User: The target is the nitrogenase-stabilizing/protective protein NifW from Bradyrhizobium.

Target sequence: MTEFVTSDFLASDLHTWLSQQHHGLRTFKTFQQKLETLSSDDPEQRAVCRLLSGLVGSYIEAFDEAPLPVTVADRAYGRLLDLVASLDLRGNTDRRLADINRIAACDLLH

Starting nanobody, numbered sequentially: QVQLQESGGGLVQPGGSLRLSCAASGRISDSMAMSWFRQAPGKEREFVAVAYGKINKTFYADSVQGRFTVSRDDAKNTVYLQMNSLKPEDTAVYYCAIGGSRGGDEEYEYWGQGTQVTVSS

Advisor: All structures here are models, so every effect on binding is a prediction rather than a measurement.

User: The first round is Y52W in the nanobody's CDR2. Tyr52 rests against the target's Phe63 and Ala66 and hydrogen-bonds to its Pro67 backbone. What happens?

Advisor: Predicted affinity decreases, so the starting design remains the reference. The variant has no reliable modelled placement. Tryptophan is still aromatic, but it is wider and lacks the hydroxyl, so it probably cannot reproduce tyrosine's combination of packing and hydrogen bonding.

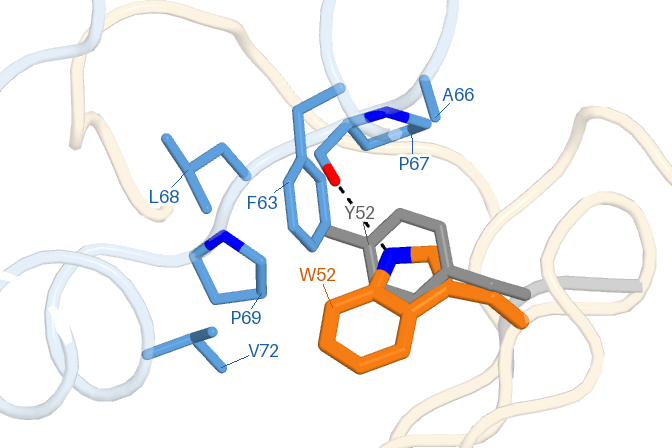
Y52W near Phe63, Ala66 and Pro67, with the old side chain gray, the new one orange and target residues blue. Dashes in these pictures mark polar contacts in a single prediction; the text goes by what most predictions agree on, which may be fewer bonds.

User: What about A33K in CDR1, where Ala33 sits against the target's Pro67?

Advisor: It ranks far worse, and its position on NifW is uncertain. A methyl group suits close contact with a proline ring, whereas lysine likely crowds the spot and brings a charge with no partner.

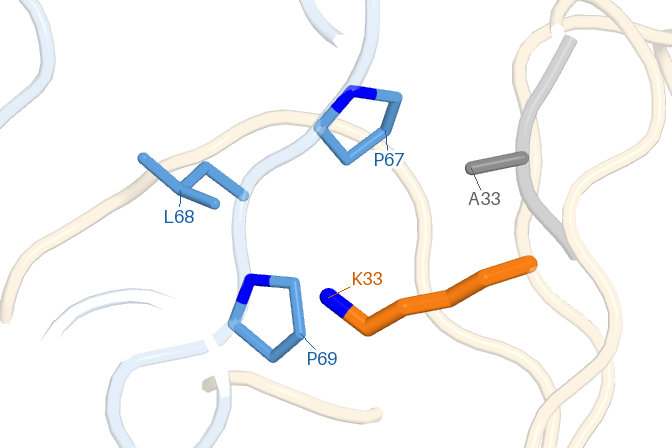
A33K beside target Pro67, Leu68 and Pro69.

User: Gly99 in CDR3 only grazes the target's Pro67. How does G99L do?

Advisor: It is predicted to bind more weakly, with no dependable binding geometry. There may be little room for a side chain, or the loop may need a backbone shape that glycine adopts most easily.

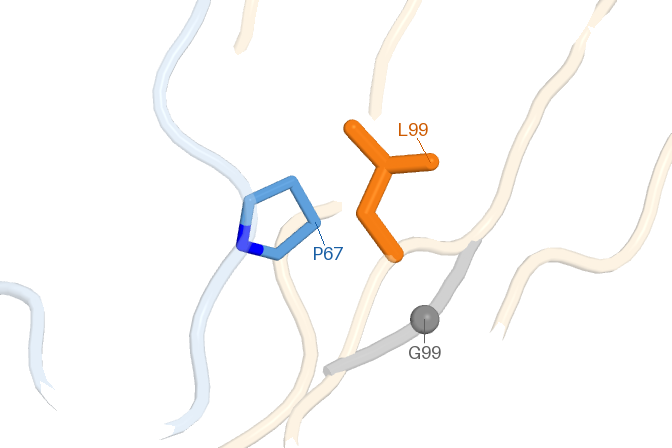
G99L near target Pro67, with the variant laid onto the reference pose.

User: Y108K changes a CDR3 tyrosine that packs against the target's Pro67. What is the effect?

Advisor: Predicted affinity decreases sharply, and the complex is poorly defined. Aromatic faces pack well against proline, and a flexible, charged lysine is probably a poor replacement for that flat surface.

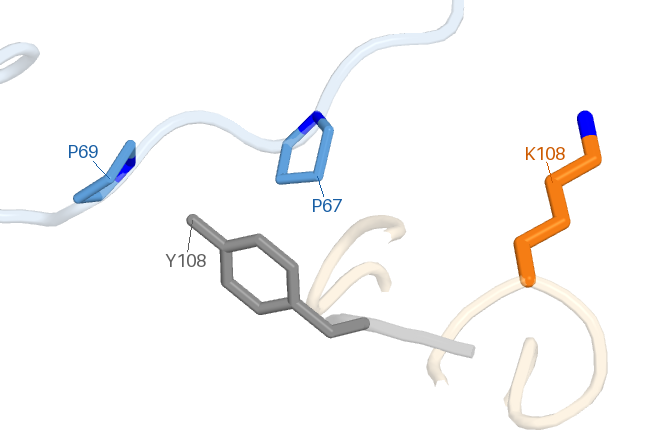
Y108K, overlaid on the reference pose, with target Pro67 and Pro69.

User: And G100Y? Gly100 in CDR3 lies in faint contact with the target's Glu65, Ala66 and Pro67.

Advisor: This variant underperforms in silico and has no trustworthy orientation. A large ring may disturb the way CDR3 lies along this target loop.

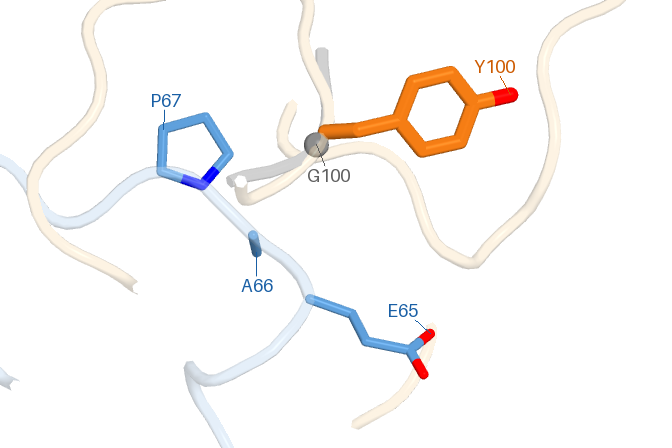
G100Y alongside target Glu65, Ala66 and Pro67.

User: Ser101 in CDR3 forms a backbone-to-backbone hydrogen bond with the target's Glu65 and touches its Ala66 and Pro67. What does S101D do?

Advisor: The design ranks worse, and its contacts cannot be read with confidence. Aspartate has the same backbone groups, but it would put a negative charge near the target's Asp64 and Glu65, so repulsion is a plausible cause.

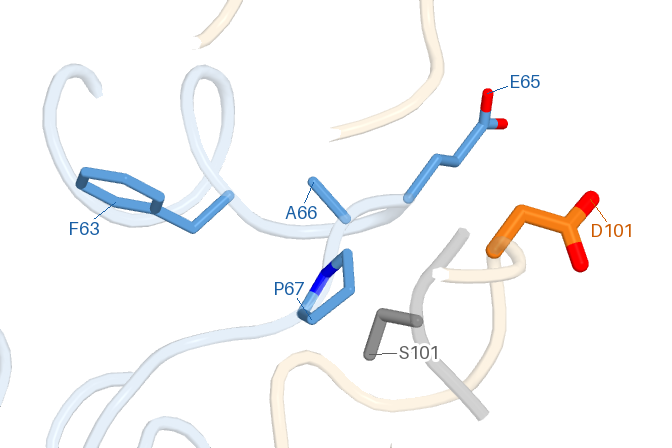
S101D with target Phe63, Glu65, Ala66 and Pro67.

User: Next is E106S, also in CDR3. Glu106 leans on the target's Pro69.

Advisor: Predicted affinity increases, and this design becomes the reference. Ser106 contacts the target's Leu68 instead of Pro69, while the nanobody's Ser101 loses its packing against Ala66. Those shifts do not clearly explain the gain. It may help to remove a negative charge from beside a nonpolar patch in an otherwise acidic loop.

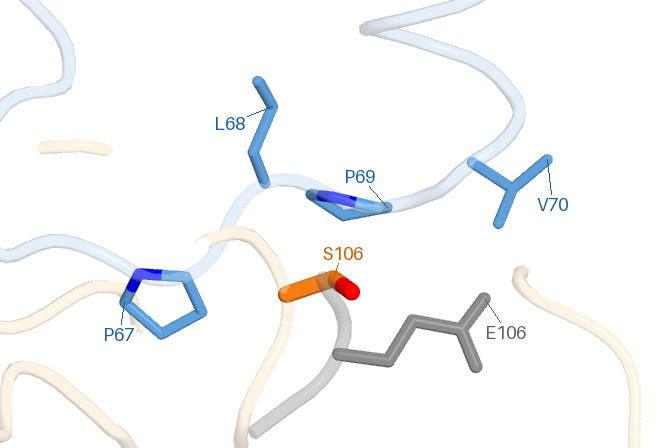
E106S next to target Pro67, Leu68, Pro69 and Val70.

User: With Ser106 in place, how does I55F fare? Ile55 in CDR2 nestles against the target's Ala62 and Phe63.

Advisor: It is predicted to bind much more weakly, and no convincing complex emerges. Both side chains are hydrophobic, so shape is the likely issue: a long, rigid ring may not fit where branched isoleucine meets the end of the target helix.

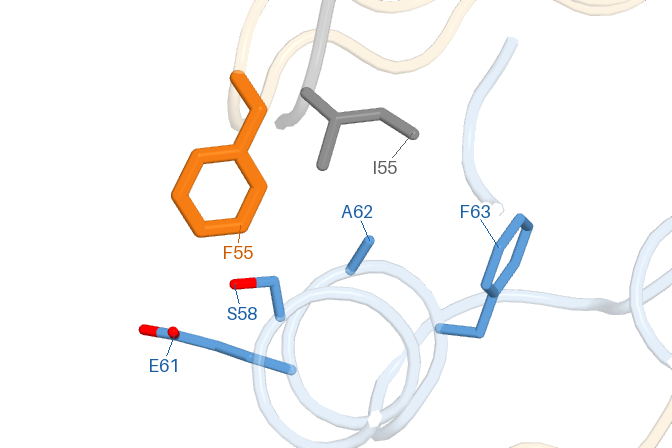
I55F near target Ser58, Glu61, Ala62 and Phe63.

User: Lys57 in CDR2 just brushes the target's Leu109. What comes of K57S?

Advisor: The variant ranks far worse, with an uncertain placement. So faint a contact does not explain so large a drop. Lysine might support the CDR2 conformation or offer general attraction to the acidic target surface.

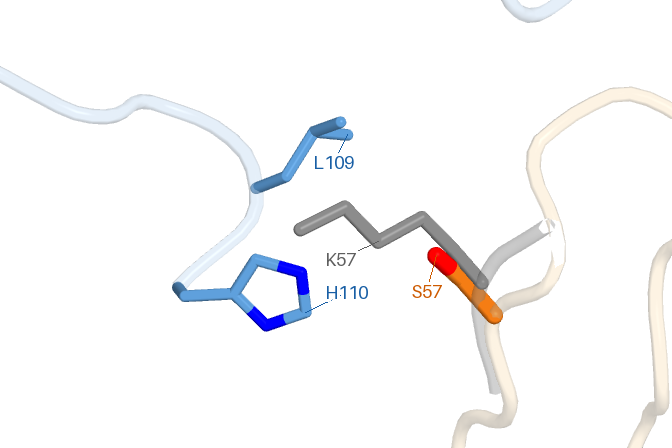
K57S beside target Leu109 and His110.

User: K54N changes another CDR2 lysine, which hydrogen-bonds to the backbone of the target's Glu61. What is predicted?

Advisor: Affinity is predicted to decrease, and the binding mode is unresolved. Asparagine can donate hydrogen bonds, but it may be too short to reach this backbone, and it gives up a positive charge near acidic target residues.

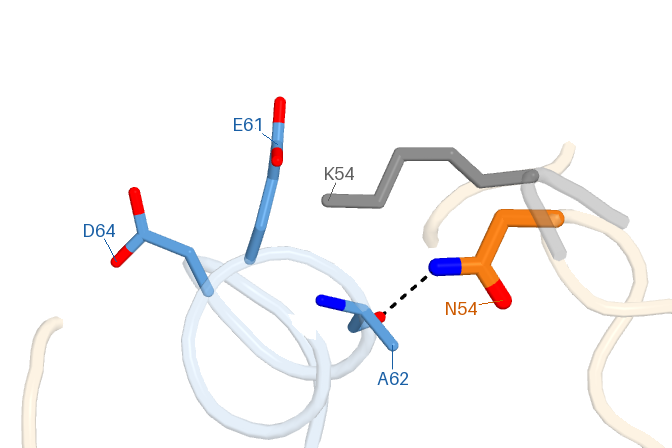
K54N with target Glu61, Ala62 and Asp64.

User: How about F59Y in CDR2? In the reference, Phe59 packs against the target's Phe63, Val72, Leu109 and His110.

Advisor: It outperforms the reference in silico and replaces it, with Ser106 carried along. Tyr59 keeps the packing against Phe63, Val72 and Leu109, loses the His110 contact and gains a hydrogen bond to the Leu109 backbone. The added hydroxyl probably supplies a polar anchor while the ring continues to cover the hydrophobic cluster.

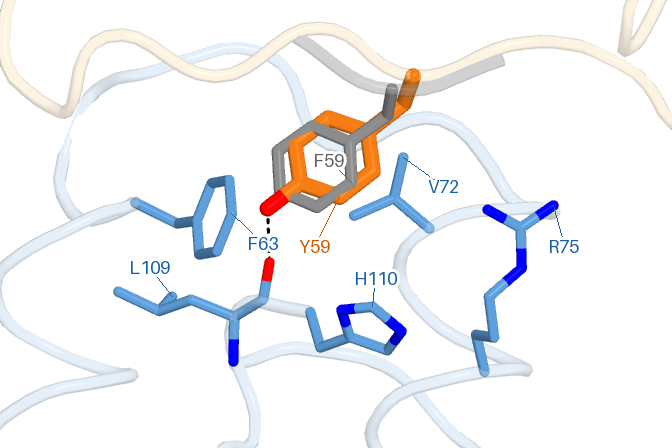
F59Y among target Phe63, Val72, Arg75, Leu109 and His110.

User: Then Y59G removes that side chain, which touches the target's Phe63, Val72 and Leu109 and bonds to the Leu109 backbone. What follows?

Advisor: Predicted affinity decreases steeply, and the nanobody has no well-defined position. Glycine likely leaves a gap over the three nonpolar residues and may also loosen the nanobody's own strand.

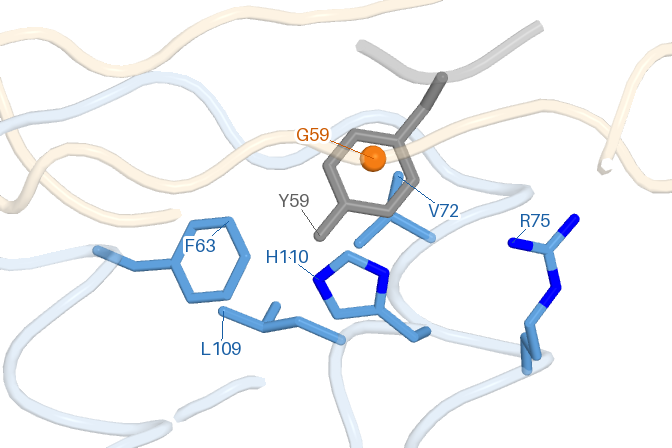
Y59G facing target Phe63, Val72, Arg75 and Leu109.

User: What if Tyr59, with the same packing and hydrogen bond, undergoes Y59Q?

Advisor: That underperforms by a wide margin in silico, with no credible pose. Glutamine can form hydrogen bonds but offers little nonpolar surface. Since phenylalanine is tolerated without a hydroxyl, the ring appears to be the main requirement.

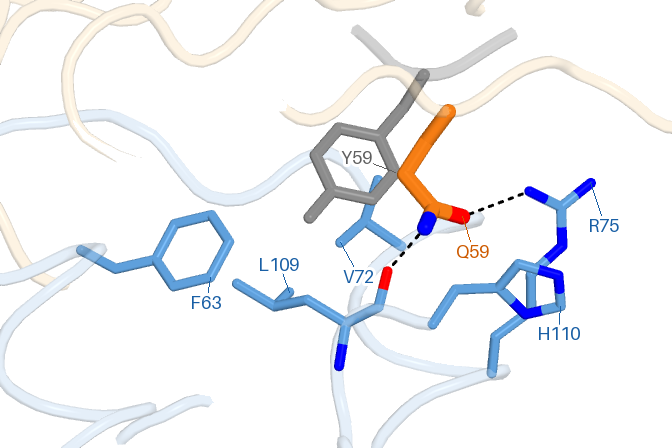
Y59Q near target Phe63, Val72, Arg75 and Leu109.

User: G99F returns to the CDR3 glycine that lightly touches the target's Pro67. How does it compare?

Advisor: It ranks far worse than the reference, and its contacts are undetermined. Both leucine and phenylalanine lose ground here, which suggests that limited space or backbone geometry outweighs any extra hydrophobic contact.

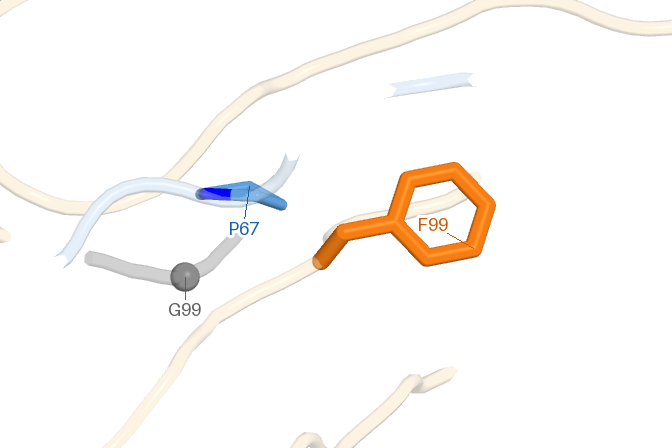
G99F close to target Pro67.

User: And Y59R, in place of the tyrosine that covers the target's Phe63, Val72 and Leu109 and bonds to its backbone?

Advisor: The variant is predicted to bind far more weakly and cannot be placed reliably. Arginine has a flat end group, but its charge probably suits neither the hydrophobic cluster nor the target's nearby Arg75.

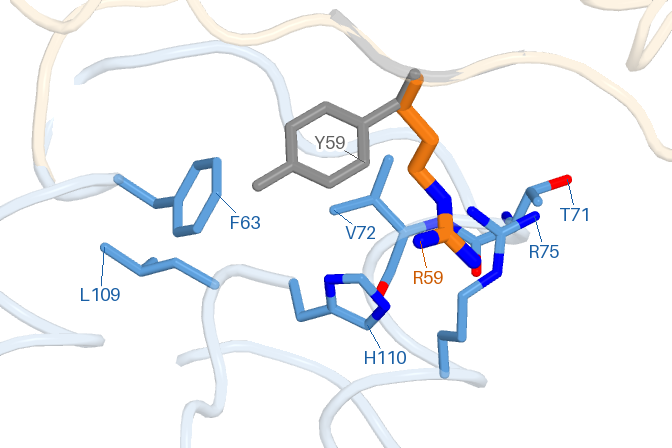
Y59R, superimposed on the reference pose, with target Phe63, Val72, Arg75 and Leu109.

User: Y108F takes the hydroxyl off the CDR3 tyrosine resting on the target's Pro67. What is the result?

Advisor: This design is predicted to bind more tightly and becomes the reference, retaining Ser106 and Tyr59. Phe108 packs against both Pro67 and Pro69 of the target. Tyrosine's hydroxyl has no evident hydrogen-bond partner on NifW, so removing it may let the ring settle against both prolines.

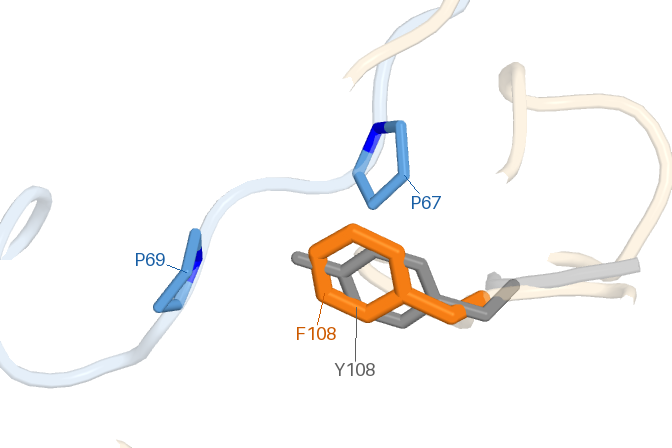
Y108F beside target Pro67 and Pro69.

User: What does G100W do to the CDR3 glycine that skims the target's Glu65, Ala66 and Pro67?

Advisor: It ranks worse. Despite its size, Trp100 makes only marginal contact with Glu65 and Pro67, and the Ala66 contact disappears. As with tyrosine, the bulk probably costs the loop some of its fit without adding useful packing.

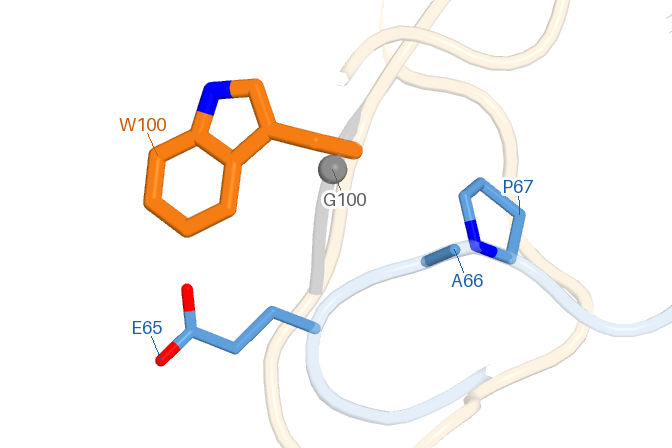
G100W along target Glu65, Ala66 and Pro67.

User: F108R replaces the CDR3 ring lying against the target's Pro67 and Pro69. How does it fare?

Advisor: Predicted affinity decreases greatly, and the modelled complex is unreliable. Arginine echoes lysine at this position, suggesting that the prolines call for an uncharged aromatic face.

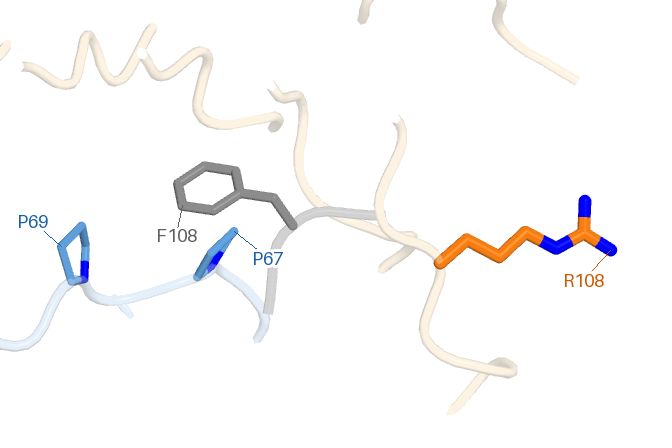
F108R, placed on the reference pose, with target Pro67 and Pro69.

User: Which design is best overall?

Advisor: The nanobody carrying F59Y/E106S/Y108F ranks far better than the starting design, although its predicted interface is only moderately confident.

Final sequence: QVQLQESGGGLVQPGGSLRLSCAASGRISDSMAMSWFRQAPGKEREFVAVAYGKINKTYYADSVQGRFTVSRDDAKNTVYLQMNSLKPEDTAVYYCAIGGSRGGDSEFEYWGQGTQVTVSS

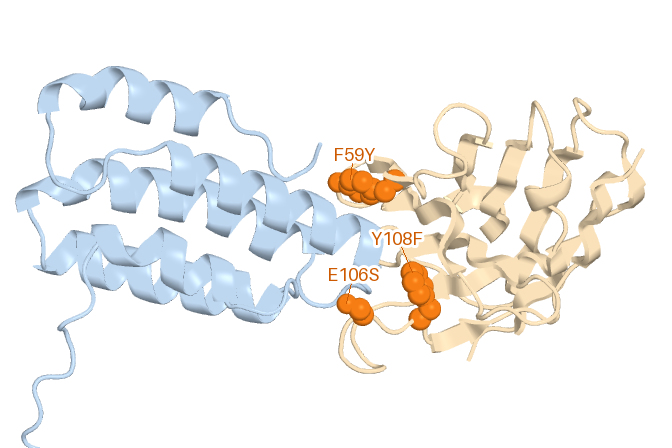
The final complex, with the target pale blue, the nanobody pale orange and side chains that differ from the start as orange spheres.

User: What does NifW want from a binder?

Advisor: The predictions favor close nonpolar packing on two patches, supported by hydrogen bonds to the target backbone. The target's Pro67 and Pro69 are covered by the nanobody's Ala33, Phe47, Val50 and Phe108, with a small residue preferred at 33 and phenylalanine the best tested at 108. The target's Phe63 is met by Tyr52, branched Ile55 and Tyr59, which also reaches the target's Val72 and Leu109.

The nanobody's Tyr52, Lys54, Tyr59 and Ser101 bond to the backbones of the target's Pro67, Glu61, Leu109 and Glu65, respectively. At the edge, the nanobody's Asp62 forms a salt bridge with the target's Arg75, though no substitution tests it.

The predictions also favor keeping the nanobody's lysines at 54 and 57, glycines at 99 and 100, and serine rather than an acidic residue at 101 and 106. They disfavor extra bulk at 52 and 55, positive charge at 33, 59 and 108, and any loss of the aromatic rings at 59 and 108.